Engineer: Which surface of the target does the binder cover? The target is a DeoR family transcriptional regulator from Pseudomonadota, and the binder is an antibody Fv.

Target: MTRRADRLFQIVQILRGRRLTTAALLAERLGVSERTVYRDIRDLSLSGVPVEGEAGSGYRLLAATICRR

Starting design: VH: QVQLVQSGGEVKKPGASVKVSCKASGYTLTDYGLSWVRQAPGQGLEWMGWISPRFGETNYEQKFQGRVTMTTDTSTGTAYMELRSLTSDDTAVYYCARDKNAFGVQGTPLWFGVWGQGTTVTVSS VL: DIQLTQSPDSLAVSLGERATINCKSSQSLTAGPNGYSFLAWYQQKPGQPPKLLIYWASFRASGVPDRFSGSGSGTDFTLTISSLQAEDVAVYYCQQAYSSPPTFGGGTKVDIK

Co-folded model of the target and the binder:
Amino acid sequence: MTRRADRLFQIVQILRGRRLTTAALLAERLGVSERTVYRDIRDLSLSGVPVEGEAGSGYRLLAATICRR
Amino acid sequence: QVQLVQSGGEVKKPGASVKVSCKASGYTLTDYGLSWVRQAPGQGLEWMGWISPRFGETNYEQKFQGRVTMTTDTSTGTAYMELRSLTSDDTAVYYCARDKNAFGVQGTPLWFGVWGQGTTVTVSS
Amino acid sequence: DIQLTQSPDSLAVSLGERATINCKSSQSLTAGPNGYSFLAWYQQKPGQPPKLLIYWASFRASGVPDRFSGSGSGTDFTLTISSLQAEDVAVYYCQQAYSSPPTFGGGTKVDIK
């Protein structure tokens, strides 16, 4: 398991609460730059993890109750 | 309200260049990536490239490499797309389109959530 | 590049009836642990820019009426308008975001019969 894989998992856990979480807060909690957080969010999205981001509010996962049909 | 307002239509000769502007309002330009997408008359949509206004990073579709330049002026909240060496095949409506999500460093957009009204560029001899 | 093939090219449907539009991808658009698909649907009315309707294959964008739904996975996707309204007359495009460059289907024109 890589350090990046561990960090991506931690981001998913932080976001699971459906609370909007800023790049700055993620960067602080994970001990990385905001640019690294933006890159990690990109990697999660490209892996099919449905992250949404809103300016001034932060990131969240799409609700688990919104399912595929 | 969030909107993208583009410059007016243009008529150009083959070999000329065109520069289309796209002014963001209702949001901060540097919070979202921005794409340019064109549509030839009666045709579908063609992605041209993407810019991160926050970091200045660009990602151009291979077809336009060397002919297109995408820039931003963060002080005015305006993005620009310049297409050089125009031919009649470049006759189209040109749209700026903002990413749905605020991922200012992403080099590949996912979804286009906000679109400008379009700018018609006609290239004729 | 990923090619998207839409069918039919045009479709005429009576008011209040179901319209069904298909999009087939040259390769799978489904990835991730829950099988989410990198596909969106856009509506474009004459003289207007495209409007995002559906993303992640099945999530409605804000303000999109419930009569619009998306489904499918892998290479085969469907946009359904459950009860066609007059304002739904438009061209509909699918778009993949699985790989760069993002690409669009050729469009499906929906008219009232």

Analyst: It covers a helix bearing Y38, R42, S45 and L46, a loop from G48 to P50, and the following strand around E52, with A55 and L62 nearby. All structures and binding outcomes here come from computation rather than measurement. H: and L: mark the antibody's heavy and light chains, target residues have no prefix, and numbering is sequential along each chain.

Engineer: What does H:V105A + L:F59L do?

Analyst: Predicted affinity is about the same, so the start remains the running best. Alanine gives up the valine's contact with Y38, but neighbouring H:Q106 moves against Y38 and R39, perhaps compensating. The leucine still reaches L62.

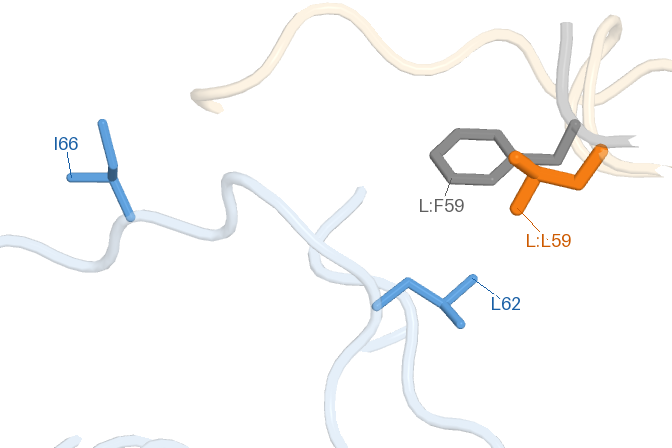
L:F59L beside L62 and I66, with the old side chain gray, the new one orange and target residues blue. Each close-up shows one of several predicted models, with close polar atoms joined by dashes; the discussion ignores those that don't recur across predictions.

Engineer: And H:R54I + L:F38Y?

Analyst: Predicted affinity is lower. Isoleucine cannot supply the arginine's hydrogen bond to Y38, while tyrosine adds a hydroxyl to a ring lying against S45, L46 and G48. Either could matter, but the mutant has no reliable modelled placement.

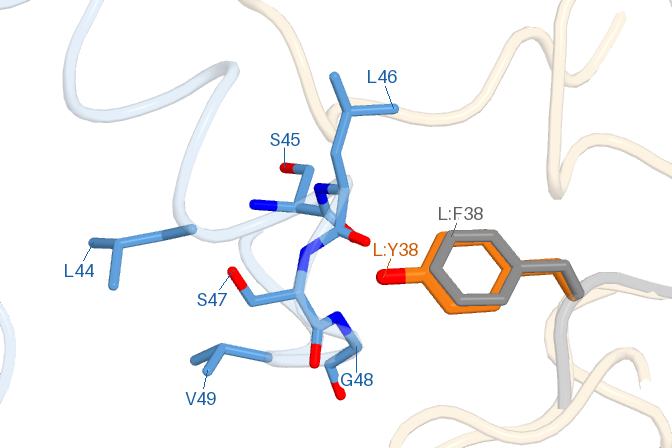
L:F38Y, overlaid on the earlier pose, beside target residues L44 to V49.

Engineer: How about L:G32T + L:W56T?

Analyst: This gives lower predicted affinity. L:G32 has no lasting contact, whereas L:W56 covers G48 and P50. A small threonine probably cannot replace that broad ring, though the mutant's binding geometry is uncertain.

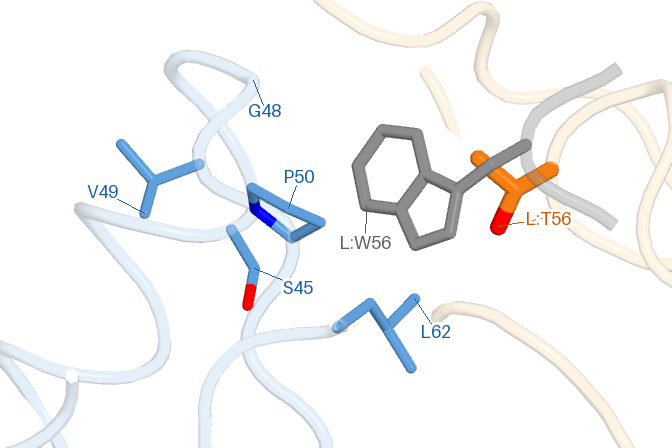
L:W56T near S45, G48, V49, P50 and L62.

Engineer: What happens with H:G107L + H:L110Y?

Analyst: Predicted affinity holds level, and neither change is kept. In CDR-H3, the new leucine rests against R42, which glycine only grazes, and H:P109 gains contact with S45. The tyrosine loses a faint touch on S45 and L46.

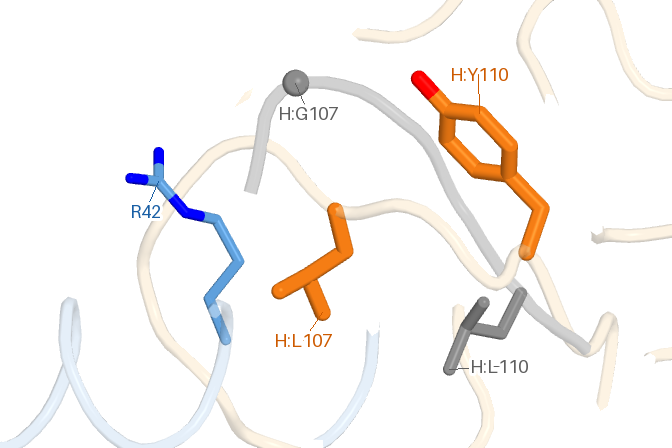
H:G107L + H:L110Y with R42, the old binder overlaid on the new pose.

Engineer: And L:Y55K + L:W56Y?

Analyst: Predicted affinity comes out lower. The original tyrosine hydrogen-bonds to E52, and the tryptophan lies over G48 and P50. Lysine could in principle pair with E52, but no dependable arrangement emerges to show what either replacement does.

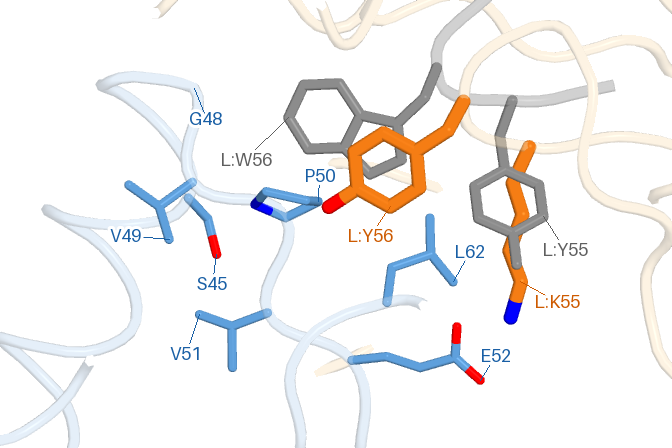
L:Y55K + L:W56Y near G48, P50, E52 and L62.

Engineer: What about H:F55Y + H:G104P?

Analyst: Predicted affinity is far higher, making this the running best. Tyrosine keeps the phenylalanine's contact with R35. Proline meets Y38, where glycine has no stable contact, although L:F38 lets go of S45. Proline suits aromatic faces and may also stiffen CDR-H3, but the two changes cannot be credited separately.

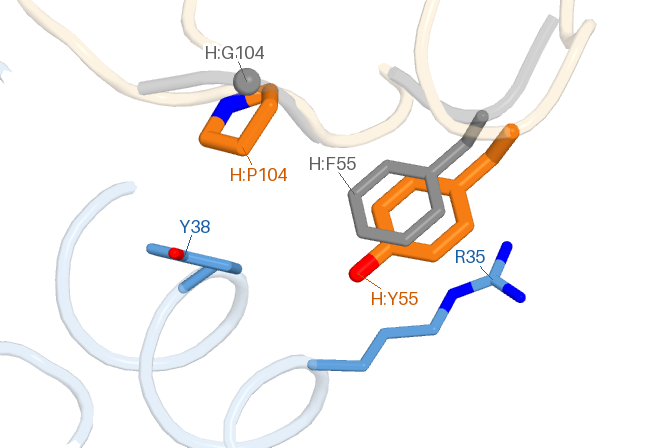
H:F55Y + H:G104P beside R35 and Y38.

Engineer: On that background, what does H:Q106P + L:Y98S do?

Analyst: It yields higher predicted affinity, and both changes carry forward. Proline retains the backbone hydrogen bond to R42, possibly with less loop flexibility. Neither residue at L:98 steadily touches the target. Elsewhere, H:R54 gains a salt bridge with E34, H:Y55 reaches Y38 and H:F103 meets E52.

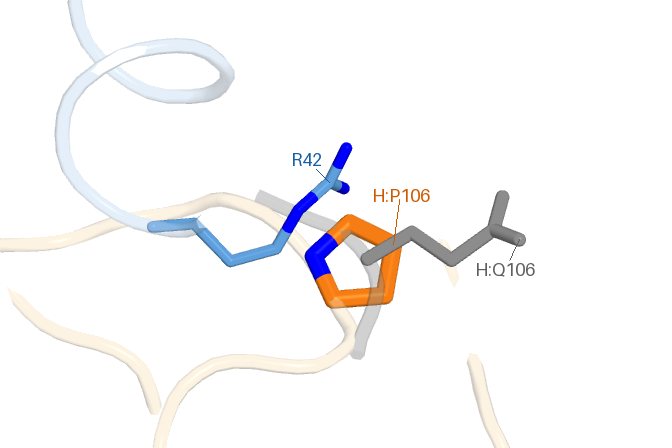
H:Q106P beside R42.

Engineer: How does H:T108G + L:F59Y fare?

Analyst: Predicted affinity is essentially unchanged, so the running best stands. Glycine surrenders most of the threonine's contact with R42, while tyrosine stays against L62 and adds a hydrogen bond to the A63 backbone. Gains and losses may cancel.

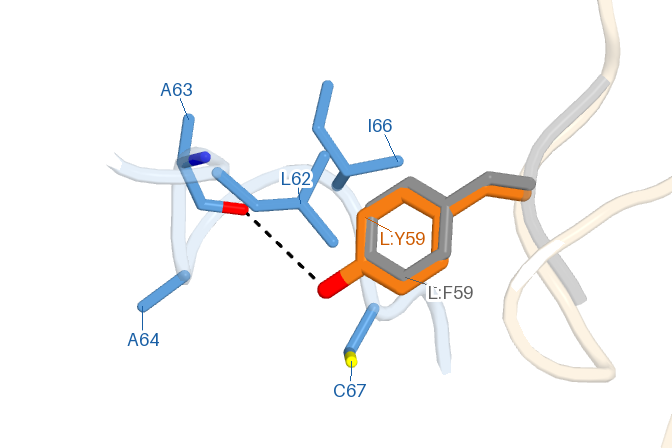
L:F59Y near L62, A63 and A64.

Engineer: And H:R54K + H:A102P + H:T108D?

Analyst: Predicted affinity is higher, and this becomes the running best. The binder shifts, and lysine loses the arginine's links to E34 and Y38. Proline lies along G53, E54 and A55, without alanine's backbone hydrogen bonds to G53 and Y59. Aspartate stays against R42, where its negative charge may help. H:N101 gains a hydrogen bond to the V51 backbone, and H:F103 trades I41 for Y38 and A55. The benefit may come from this overall refitting.

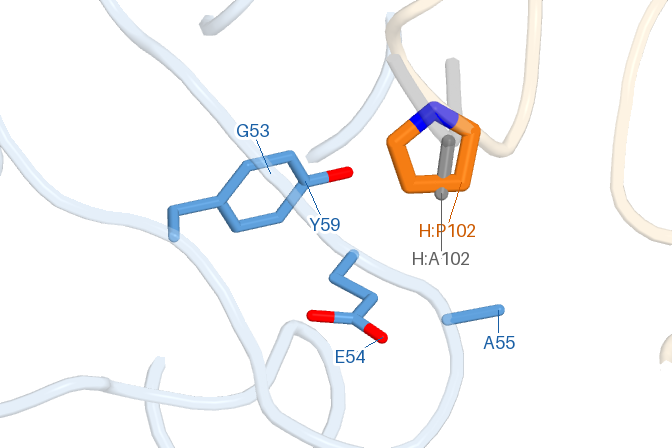
H:A102P beside G53, E54, A55 and Y59.

Engineer: What comes of H:Y32V + H:Y55T?

Analyst: Much lower predicted affinity. H:Y32 in CDR-H1 rests on A55 and hydrogen-bonds to its backbone, whereas valine hardly reaches it. H:55 only brushes R35 before and after, so losing H:Y32 looks the likelier cause. The bond from H:N101 to V51 also disappears.

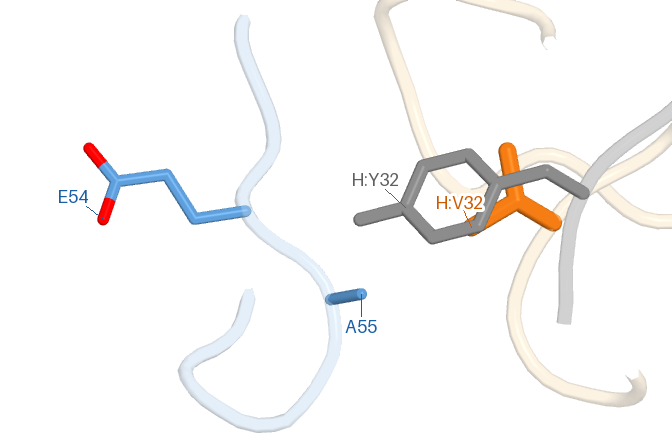
H:Y32V beside E54 and A55.

Engineer: How about L:G35R + L:Y55E?

Analyst: Predicted affinity is far lower, and the complex cannot be modelled with confidence. Arginine may crowd S47 and G48, which the glycine skims. Glutamate replaces a ring touching L62 and bonded to E52, and its charge could repel E52.

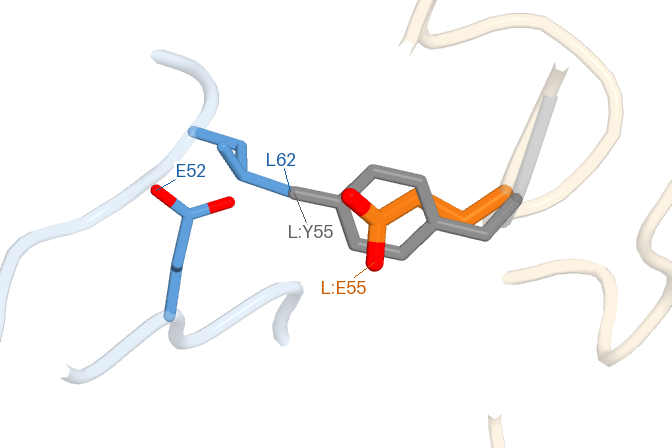
L:Y55E, overlaid on the earlier pose, near E52 and L62.

Engineer: And H:P102L + L:F59I?

Analyst: This mutant has lower predicted affinity. Leucine keeps the proline's partners and adds Y59, but adjacent H:N101 loses its hold on V51, E52 and G53. Isoleucine also drops the phenylalanine's contact with A63. The gain at Y59 apparently does not cover these losses.

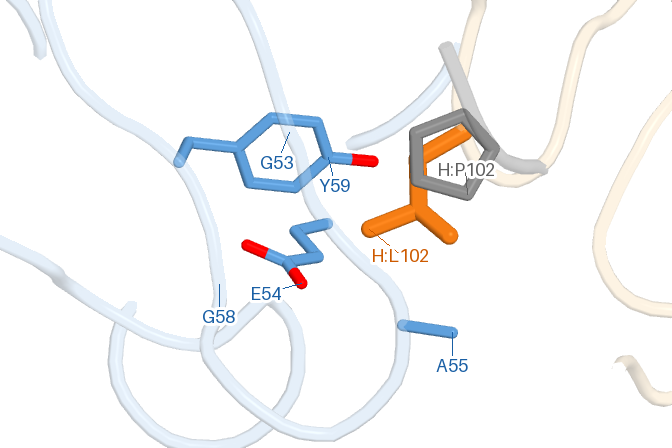
H:P102L beside G53, E54, A55 and Y59.

Engineer: What does H:G107D + H:P109D + L:F59I do?

Analyst: It leaves predicted affinity far lower. H:D107 only grazes R42, as glycine does, despite the complementary charge. H:D109 abandons the proline's contacts with S45 and L46, an uncharged patch that probably suits aspartate poorly. Isoleucine keeps L62 but loses P50 and A63.

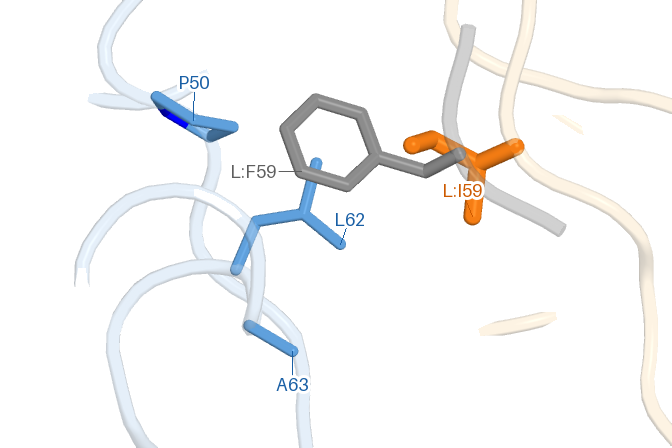
L:F59I near P50, L62 and A63.

Engineer: What about H:Y32F + L:F59L?

Analyst: Predicted affinity is lower. Phenylalanine still touches A55 but lacks the hydroxyl that bonds to its backbone. Leucine reaches L62 without P50 or A63, and H:N101 loses V51. Either change could be responsible.

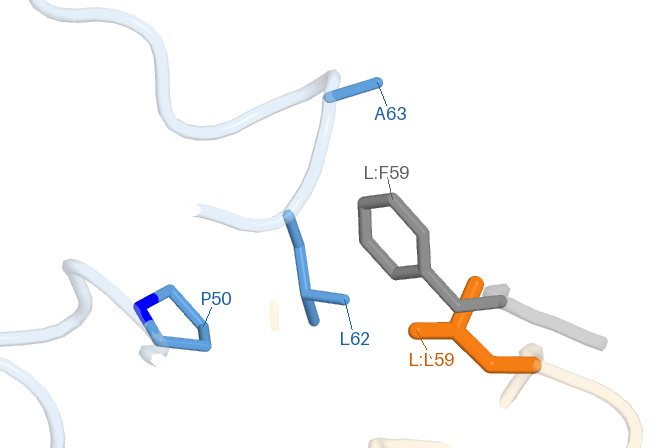
L:F59L near P50, L62 and A63.

Engineer: And H:Y55M + L:F38Y?

Analyst: Predicted affinity stays about where it is, and the running best is retained. Methionine, like tyrosine, scarcely meets R35. L:Y38 swaps the phenylalanine's packing for hydrogen bonds to the backbone of S45, L46 and G48, perhaps an even trade given the cost of stripping water from a hydroxyl.

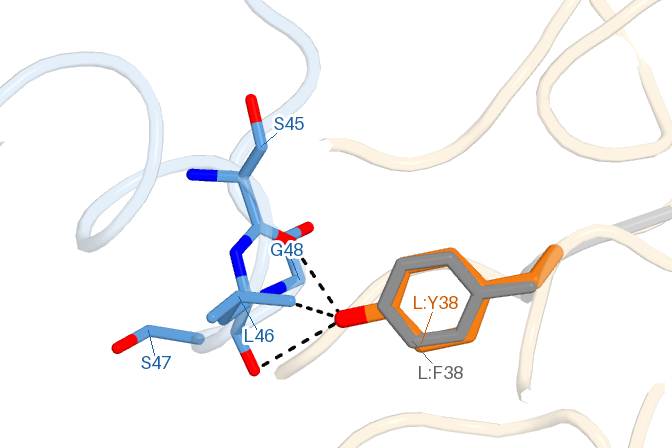
L:F38Y beside S45, L46, S47 and G48.

Engineer: How does H:P109L + L:G35T fare?

Analyst: Its predicted affinity is much lower. Threonine settles against G48, but leucine loses the proline's contacts with S45 and L46. H:D108 also leaves R42, and H:F103 leaves Y38 and A55. Since leucine is nonpolar too, the proline's shape may be what matters, although the threonine could contribute.

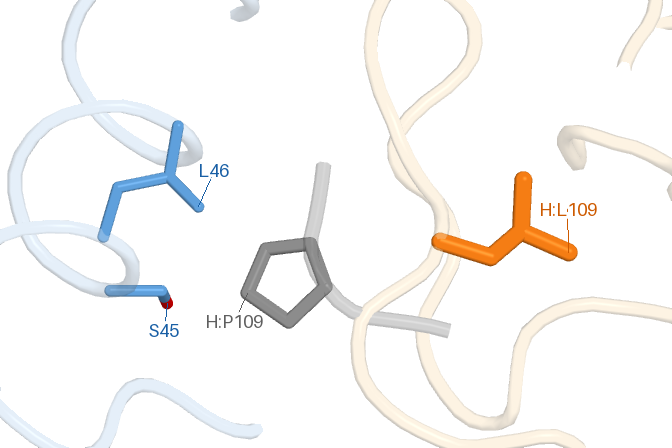
H:P109L beside S45 and L46.

Engineer: Which design is best overall?

Analyst: The one carrying H:R54K + H:F55Y + H:A102P + H:G104P + H:Q106P + H:T108D + L:Y98S, with far higher predicted affinity than the start and a confidently modelled interface.

Its sequence: VH: QVQLVQSGGEVKKPGASVKVSCKASGYTLTDYGLSWVRQAPGQGLEWMGWISPKYGETNYEQKFQGRVTMTTDTSTGTAYMELRSLTSDDTAVYYCARDKNPFPVPGDPLWFGVWGQGTTVTVSS VL: DIQLTQSPDSLAVSLGERATINCKSSQSLTAGPNGYSFLAWYQQKPGQPPKLLIYWASFRASGVPDRFSGSGSGTDFTLTISSLQAEDVAVYYCQQASSSPPTFGGGTKVDIK

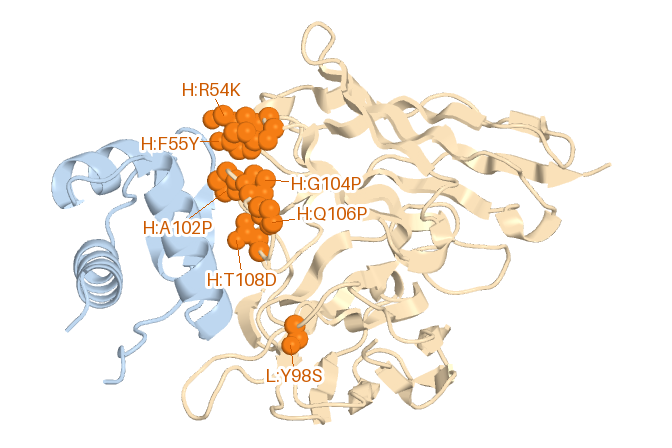
The whole final complex, with the target pale blue, the binder pale orange and side chains that differ from the start as orange spheres.

Engineer: So what does this target want from a binder?

Analyst: The predictions favor a proline-rich CDR-H3 spanning helix and strand, though every mutant combines changes, so individual preferences are inferences. Along the helix, nonpolar H:F103 and H:V105 meet Y38, H:P106 and H:D108 engage R42, and H:P109 fits against S45 and L46. Along the strand, positive H:K100 pairs with E52, polar H:N101 bonds to the backbone of V51 and G53, and H:P102 lies over G53 to A55.

Around that loop, they favor aromatic residues: tyrosines at H:32 and L:55 for hydrogen bonds to A55 and E52, tryptophan at L:56 over the G48 to P50 loop, and phenylalanine at L:59 spanning P50, L62 and A63. There appears to be some latitude at H:55 and L:38.

They argue against shrinking H:Y32 or L:W56, putting a charge at L:55, replacing H:P109, or gaining a contact elsewhere at the expense of H:N101's hold on the strand.